Client: My target is the C-terminal domain of a CO dehydrogenase flavoprotein from Actinomycetes, and my binder is an antibody Fv.

Target: MRDRQSYQFALASAAVALDIVAGTIRGARVAVGGVATVPWRLPAVERELQGRPIDAGLFRRAGELSVAGAQPLRENGFKVELLQRTVERQLATVAAMP

Starting design: VH: QVQLVQSGAEVKKPGESVKVSCKASGYTFTFYYIHWVRQAPGQGLEWMGWIDPDDGDTQYNEKFKGRVTITADKSTSTAYMELSSLRSEDTAVYYCARGLNILDYWGQGTTVTVSS VL: DIQMTQSPSSLSASVGDRVTITCKASQNINKDLAWYQQKPGKAPKLLISSASHLQSGVPSRFSGSGSGTDFTLTISSLQPEDFATYFCQQYLSDPLTFGQGTKVEIK

Structure prediction before any mutation:
Amino acid sequence: MRDRQSYQFALASAAVALDIVAGTIRGARVAVGGVATVPWRLPAVERELQGRPIDAGLFRRAGELSVAGAQPLRENGFKVELLQRTVERQLATVAAMP
Amino acid sequence: QVQLVQSGAEVKKPGESVKVSCKASGYTFTFYYIHWVRQAPGQGLEWMGWIDPDDGDTQYNEKFKGRVTITADKSTSTAYMELSSLRSEDTAVYYCARGLNILDYWGQGTTVTVSS
Amino acid sequence: DIQMTQSPSSLSASVGDRVTITCKASQNINKDLAWYQQKPGKAPKLLISSASHLQSGVPSRFSGSGSGTDFTLTISSLQPEDFATYFCQQYLSDPLTFGQGTKVEIK
């Protein structure tokens, strides 16, 4: 049985891998966790990133795209915005890694 | 180094099928889609579809839907394209290419000739 | 489907000439456009992504510009090795579509 306490504290997370050559994103894999029982892949975000220069505006738009079609309810609005910012932040973090 | 190596040339008759292979190396095979693009003699490039080798998801150009099947084998890092019910207008060079939206590495091409 | 129309379909130019190739999309594709070079008997080679972003290893005489529906590829000083056919490709949405190609011949 998995450790329920560790899992219950993961409010939102993003798993990001970027293949970057000369400042251009060649490829990306993006998934989010802590929102559902299994990680949720984001193919639309992955395809949006390819072929574009590293750019903060791009990552902000990718965050917005990651939550497109979400149905924000009153009590879920914090999670949608948290997820969007988590995706944006993780992209920026991974892009800055050596 | 990234490399896509395709199977050799094929000569077919109308009504037959052809299956072209594309062996990938030098990168994590499941990180990118494999696209198939064809080029008839003296003509431009025509996108046929892609496969995501990670989960097997595919997208096909509607022009070819029903005749084309794209598959991938993760254990051999190889993608395949099968085109059925061949016609003379299917004579072309068939390329595999790596990418998601843009195609940054291409195979050498496989010539398929369909003649009676 | 988004149609891509290139002009001219072919051209001849001398070494050192400035060459411009245009590509028009049937609808707004933002900057989601790539350019490829294809030499006879070879696979296409990616030159430019995002309309203007030059790929590593591509000579600086190649440049791209445009957004929306109108795009250009420019070769500032044509060299003998630039004899090839050039294709634009939109990648805003599937199906991915290419221009019909522009054949560049060097005199």

Where does the Fv sit?

Consultant: On a patch spanning strand residues Asp19, Arg26 and Arg29, a helix bearing Glu46 and Arg47, and loop residues Arg41 and Gln50 to Pro53. Every structure and outcome here comes from prediction, with nothing measured in a lab. HC and LC mark the antibody's heavy and light chains, each numbered sequentially; unmarked residues are the target's.

Client: The first candidate has glutamine in place of HC His35, which has no steady target contact.

Consultant: It outperforms the start in silico and becomes the incumbent. Glutamine makes no steady contact either, but HC Asp54 gains a salt bridge to Arg41 while HC Leu100 loses some contacts. Any benefit is presumably indirect.

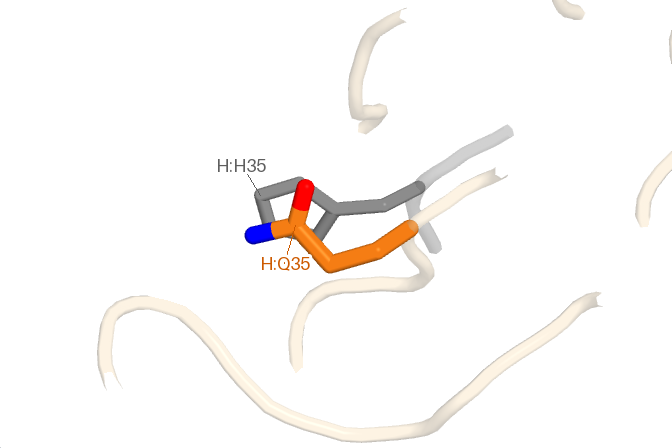
Glutamine in place of HC His35, with no target residue near enough to draw; close-ups show old side chains gray, new ones orange and target residues blue. Dashes in these pictures mark polar contacts in a single prediction; the text goes by what most predictions agree on, which may be fewer bonds.

Client: What about threonine in place of LC Ser49, a framework residue grazing Thr24 and Gly51?

Consultant: The two tie in silico, so serine stays. Threonine makes the same glancing contacts, and its extra methyl seems to add nothing.

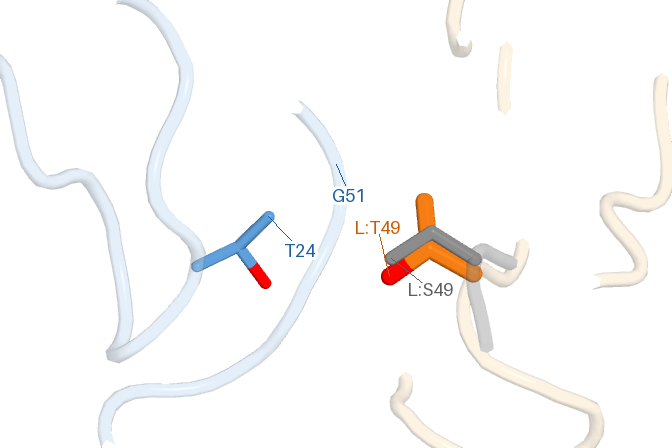
Threonine in place of LC Ser49, beside Thr24 and Gly51.

Client: Try proline there, with serine in place of HC Arg98, which sits near the like-charged Arg26.

Consultant: That underperforms badly in silico, leaving no reliable placement on the target. Relieving repulsion sounds helpful, but the arginine may support its loop, or proline may distort the framework.

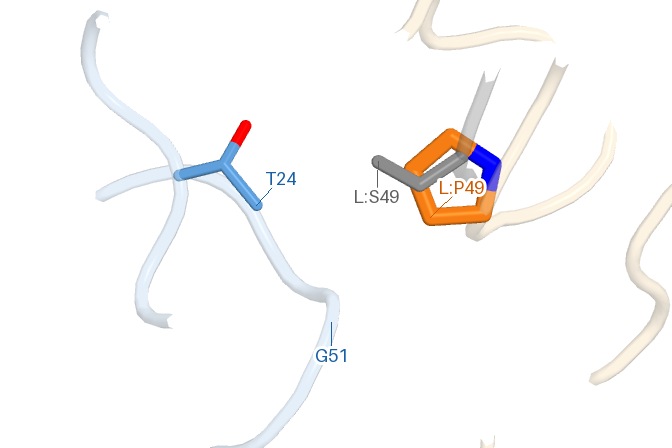
Proline in place of LC Ser49, beside Thr24 and Gly51.

Client: Next, asparagine in place of HC Asp54 and HC Asp55, both salt-bridged to Arg41, and glutamate in place of HC Gly99 and LC Ser56. The glycine brushes Gln50; the serine brushes Val21, Ala22 and Arg26.

Consultant: In silico it underperforms by a wide margin, and its position is uncertain. Neutralizing both aspartates may leave Arg41 short of partners, though glutamate could also crowd the glycine's spot.

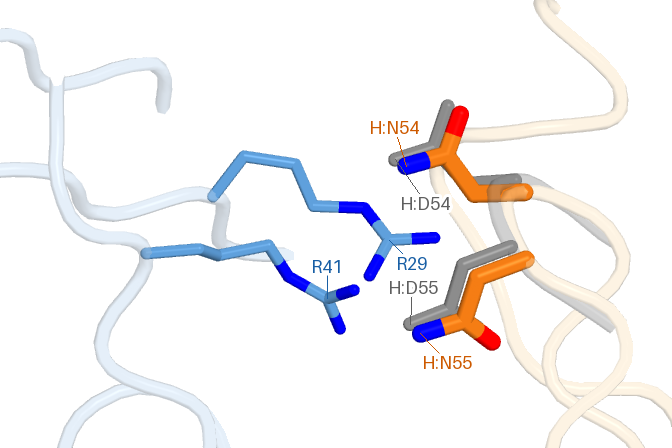
Asparagine in place of HC Asp54 and HC Asp55, laid onto the incumbent's pose near Arg29 and Arg41.

Client: Suppose we put glutamine in place of HC Asn101, aspartate in place of HC Tyr105, phenylalanine in place of LC Asp32 and asparagine in place of LC Ser50?

Consultant: HC Asn101 hydrogen-bonds to the backbone of Arg47 and Gln50, and LC Ser50 to that of Gly51. HC Tyr105 skims Arg26, and LC Asp32 salt-bridges Arg52. The candidate underperforms heavily in silico, with no trustworthy pose. Losing that charge pair and disturbing the hydrogen bonds are both plausible causes.

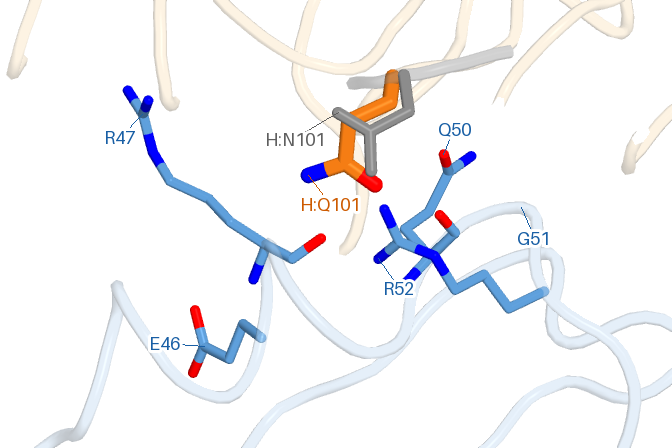
Glutamine in place of HC Asn101, laid onto the incumbent's pose near Arg47, Gln50 and Gly51.

Client: And methionine in place of HC Thr30, leucine in place of HC Gly99, asparagine in place of LC Tyr91 and serine in place of LC Asp94?

Consultant: In that order, the originals bond to Arg29 through backbone, graze Gln50, hydrogen-bond to Gly51's backbone and salt-bridge Arg47. The set underperforms severely in silico and finds no convincing fit. Lost charge or crowding at the glycine might explain it.

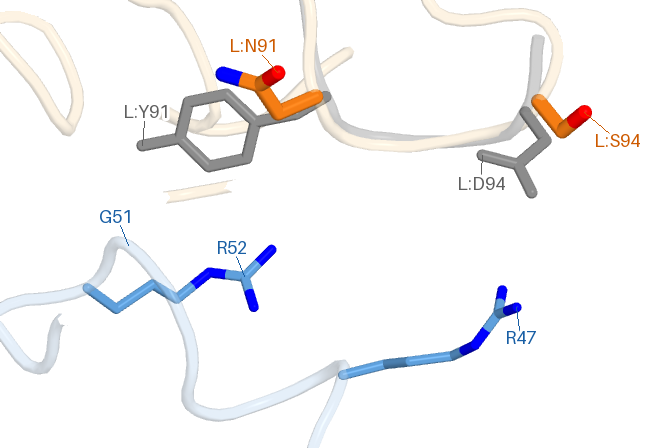
Asparagine in place of LC Tyr91 and serine in place of LC Asp94, laid onto the incumbent's pose near Arg47, Gly51 and Arg52.

Client: Now aspartate in place of HC Phe31, tryptophan in place of HC Tyr33, and glycine in place of HC Ile102 and HC Asp104.

Consultant: HC Phe31 covers Ala17, Leu18 and Gly27 to Arg29, and HC Tyr33 hydrogen-bonds to Arg41. HC Ile102 meets Gln50 and Gly51, while HC Asp104 salt-bridges Arg26. This one greatly underperforms in silico, without a dependable pose. The glycines may loosen CDR-H3, besides removing a partner for Arg26.

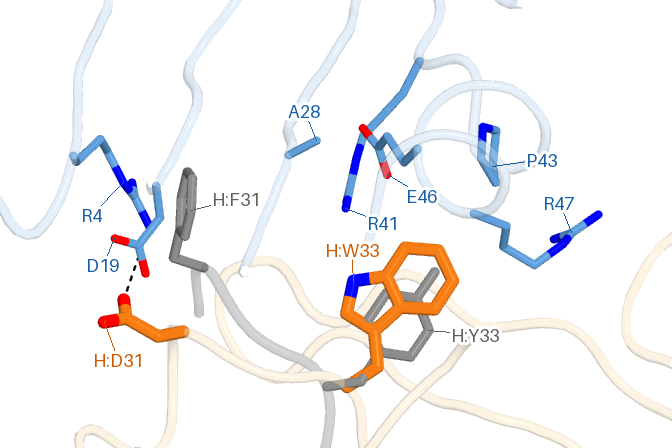
Aspartate in place of HC Phe31 and tryptophan in place of HC Tyr33, near Asp19, Arg41 and Arg47.

Client: How about methionine in place of both HC Leu100, which lies against Arg47 and Gln50, and LC Tyr91, bonded to Gly51's backbone?

Consultant: The pair outperforms the incumbent in silico and is carried forward. HC Met100 keeps the leucine's contacts, LC Met91 rests on Gly51 and bonds to Arg52 through backbone, and HC Tyr33 settles against Arg47. Flexible side chains may follow this surface better, though neither edit can be credited alone.

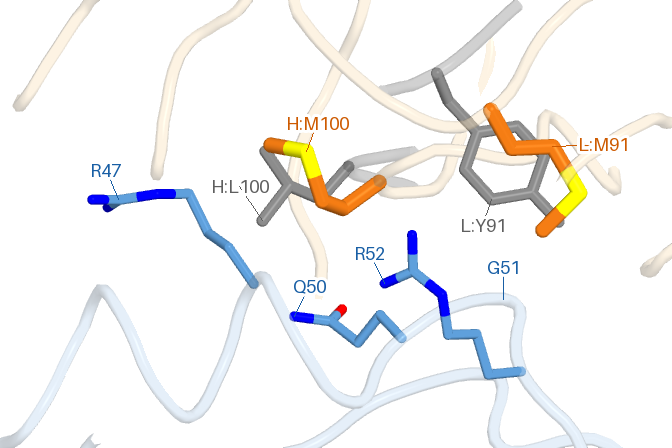
Methionine in place of HC Leu100 and LC Tyr91, near Arg47, Gln50, Gly51 and Arg52.

Client: Take tryptophan in place of HC Phe31, asparagine in place of HC Tyr33 and HC Asp55, and tyrosine in place of HC Asn101.

Consultant: Those give up, respectively, the phenylalanine's broad strand contact, a ring against Arg47, a bridge to Arg41 and hydrogen bonds to the Arg47 and Gln50 backbone. In silico the result underperforms sharply. Tryptophan reaches only Ala17 and Arg29, and the other replacements hardly engage the target, so thinner contact is the likely cause.

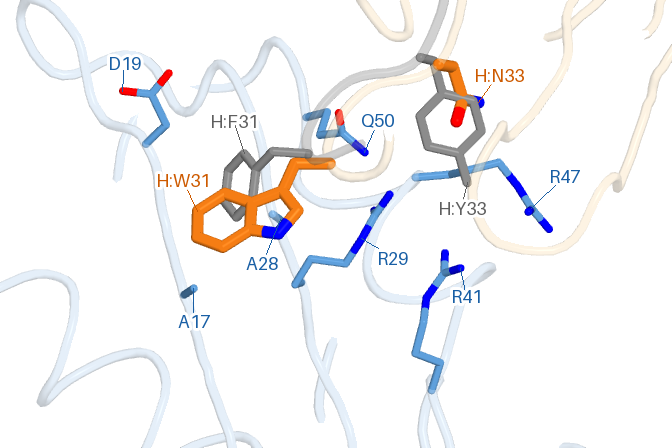
Tryptophan in place of HC Phe31 and asparagine in place of HC Tyr33, near Ala17, Arg29 and Arg47.

Client: Then asparagine in place of HC Phe31 and HC Asp55, tryptophan in place of HC Tyr33, and valine in place of HC Ile102, which leans on Gly51. The others start with the contacts just described.

Consultant: This candidate outperforms in silico, and all its edits enter the incumbent. HC Asn31 hydrogen-bonds to Arg29, HC Trp33 lies against Arg47, and HC Val102 bonds to Gln50 through backbone. HC Asn55 gives up the Arg41 bridge, HC Asp54 takes over Arg29 from HC Asp52, and HC Met100 reaches Glu46. The gain may come from this collective rearrangement.

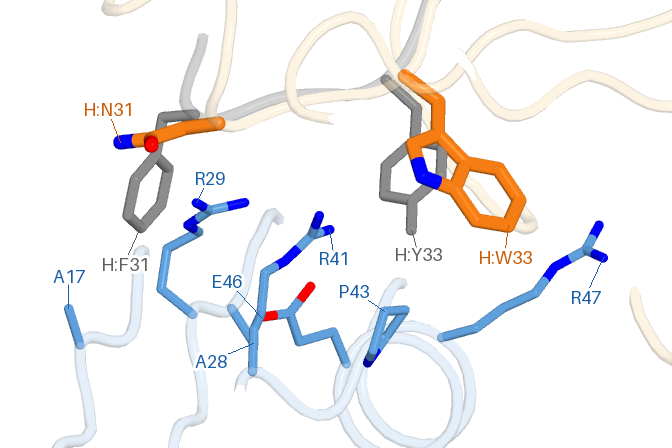
Asparagine in place of HC Phe31 and tryptophan in place of HC Tyr33, near Arg29, Arg41 and Arg47.

Client: What of asparagine in place of HC Tyr32, which hydrogen-bonds to Asp19 and covers Gly27, with glutamine in place of HC Val102, backbone-bonded to Gln50?

Consultant: Together they underperform drastically in silico. Asparagine only brushes Gln50, apparently too short for Asp19, and glutamine rests on Gly51 without the backbone bond. Either loss could matter.

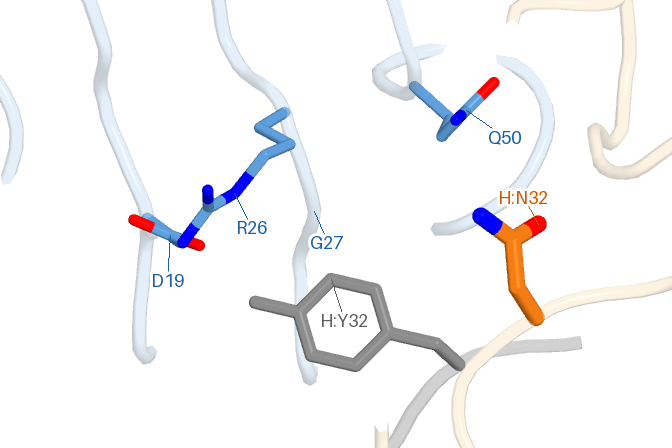
Asparagine in place of HC Tyr32, near Asp19, Arg26, Gly27 and Gln50.

Client: Consider phenylalanine in place of HC Asn31, bonded to Arg29, and leucine in place of HC Met100, which spans Glu46, Arg47 and Gln50.

Consultant: The double reversion underperforms in silico. Phenylalanine regains its broad contact, but leucine misses Glu46 and the backbone bond to Arg47, and HC Asp54 loses Arg29. Covering more of the strands apparently does not compensate.

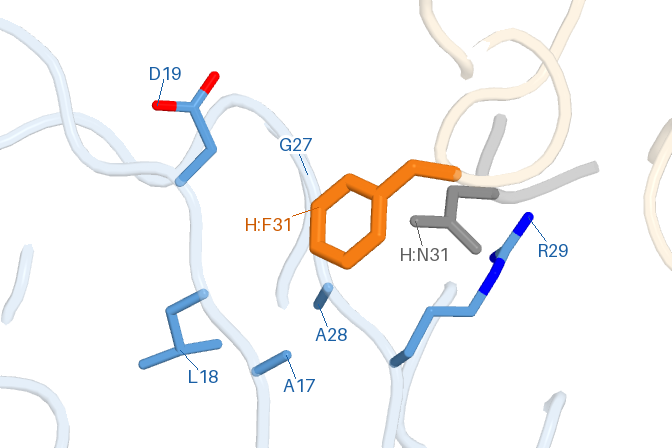
Phenylalanine in place of HC Asn31, near Ala17, Leu18, Gly27 and Arg29.

Client: Another has tyrosine in place of HC Trp33 and LC Met91, isoleucine in place of HC Val102, and asparagine in place of LC Asp32.

Consultant: The outgoing residues touch Arg47, Gly51, Gln50 and Arg52, respectively. It underperforms in silico by a long way. The reverted positions all still contact the target, but LC Asn32 offers Arg52 only a hydrogen bond, and HC Asn31 loses Arg29. The missing charge is one suspect.

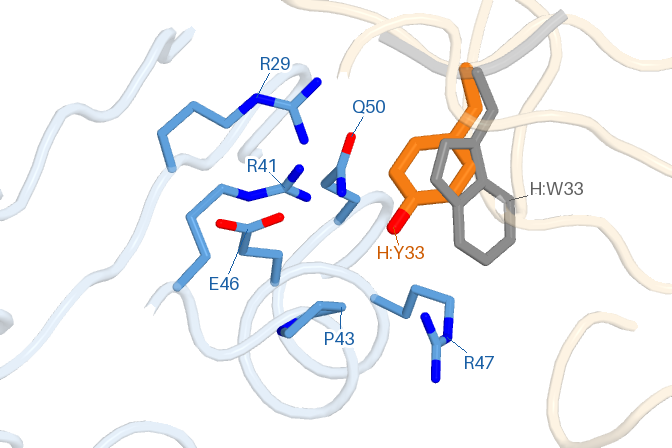
Tyrosine in place of HC Trp33, near Arg41, Glu46 and Arg47.

Client: And valine in place of HC Asn101 with histidine in place of LC Ser50? Between them, the originals hydrogen-bond to Arg47, Gln50 and Gly51.

Consultant: The edits underperform in silico. Valine keeps a backbone bond to Gln50 and leans on Arg47, while histidine lies against Arg52 and Pro53. Such packing seems a poor substitute for side-chain hydrogen bonds to the target's backbone.

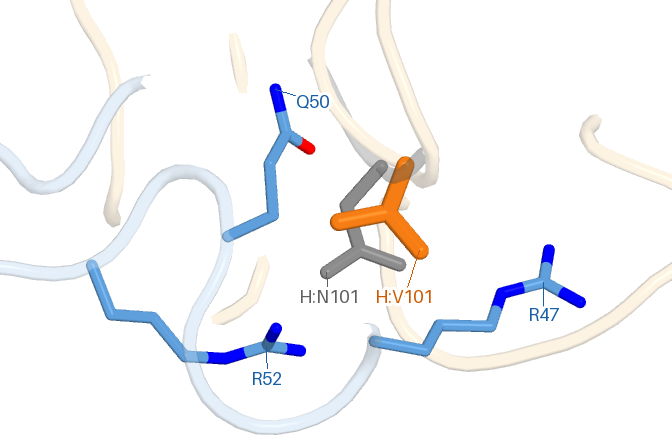
Valine in place of HC Asn101, near Arg47, Gln50 and Arg52.

Client: What does leucine in place of LC Asp32, the partner of Arg52, do alone?

Consultant: It underperforms steeply in silico, and no credible pose remains. Leucine is similar in size but uncharged and nonpolar. Together with the phenylalanine and asparagine candidates, this suggests the negative charge matters here.

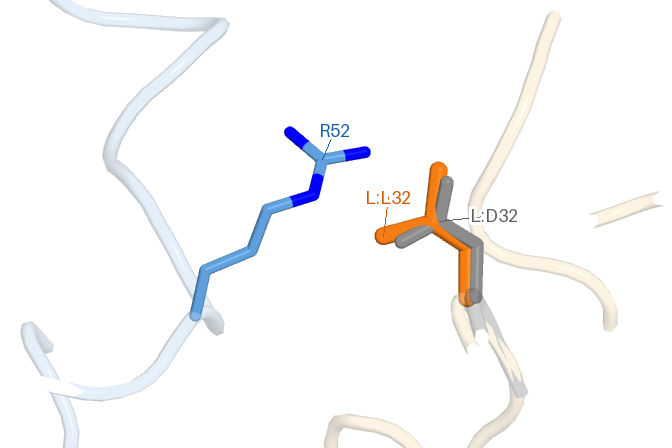
Leucine in place of LC Asp32, laid onto the incumbent's pose beside Arg52.

Client: And isoleucine in place of LC Ser56, which skims Val21, Ala22 and Arg26?

Consultant: It runs level with the incumbent in silico and is not kept. Isoleucine nestles against Val21, but that contact is probably too peripheral to count.

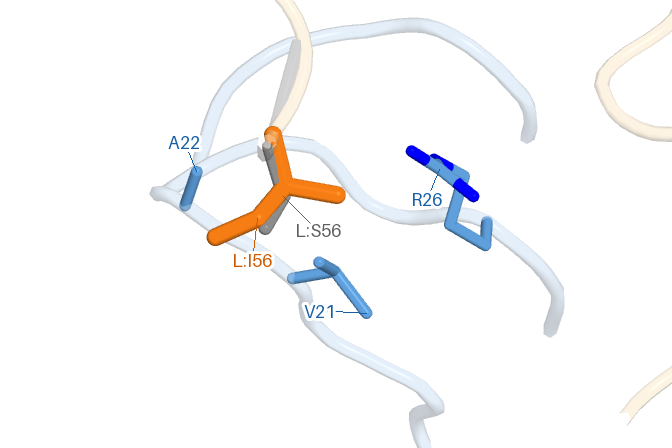
Isoleucine in place of LC Ser56, near Val21, Ala22 and Arg26.

Client: Try aspartate in place of HC Asn31, phenylalanine in place of HC Tyr32, and glutamate in place of LC Ser50 and LC Asp94.

Consultant: The originals hydrogen-bond to Arg29, Asp19 and Gly51's backbone, and salt-bridge Arg47, respectively. In silico the candidate underperforms substantially. HC Asp31 bridges to Arg29 and LC Glu50 to Arg52, but the Asp19 and Gly51 bonds vanish, and LC Glu94 scarcely reaches Arg47. Added charge apparently cannot offset those losses.

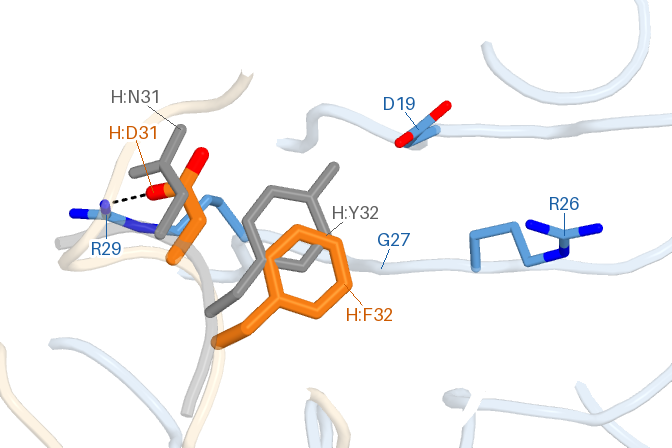
Phenylalanine in place of HC Tyr32 and aspartate in place of HC Asn31, near Asp19, Gly27 and Arg29.

Client: Which design comes out best?

Consultant: The incumbent with HC Asn31, HC Trp33, HC Gln35, HC Asn55, HC Met100, HC Val102 and LC Met91. It far outperforms the start in silico, with a confidently predicted interface.

Final design: VH: QVQLVQSGAEVKKPGESVKVSCKASGYTFTNYWIQWVRQAPGQGLEWMGWIDPDNGDTQYNEKFKGRVTITADKSTSTAYMELSSLRSEDTAVYYCARGMNVLDYWGQGTTVTVSS VL: DIQMTQSPSSLSASVGDRVTITCKASQNINKDLAWYQQKPGKAPKLLISSASHLQSGVPSRFSGSGSGTDFTLTISSLQPEDFATYFCQQMLSDPLTFGQGTKVEIK

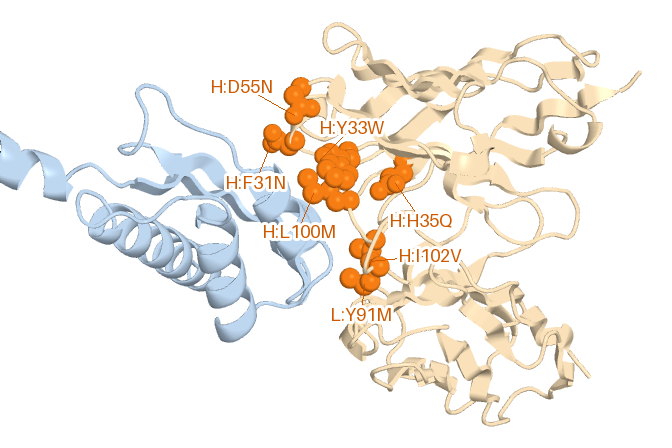
The final complex, with the target pale blue, the binder pale orange and side chains differing from the start as orange spheres.

Client: So what does this target want?

Consultant: The predictions favor well-placed aspartates facing its arginines: LC Asp32 at Arg52, LC Asp94 at Arg47, HC Asp104 at Arg26, and HC Asp52 and HC Asp54 around Arg41 and Arg29. Only LC Asp32 is tested alone, and the charge of HC Asp55 appears dispensable.

They also favor hydrogen bonds from HC Tyr32 to Asp19 and HC Asn31 to Arg29, and small polar side chains, HC Asn101 and LC Ser50, at the backbone of Arg47, Gln50 and Gly51. Around these, HC Trp33, HC Met100, HC Val102 and LC Met91 supply a nonpolar fit, supported only in combination.

They argue against neutralizing LC Asp32, trading those hydrogen bonds for bulk or extra charge, and, less surely, altering HC Gly99 or adding glycines to CDR-H3.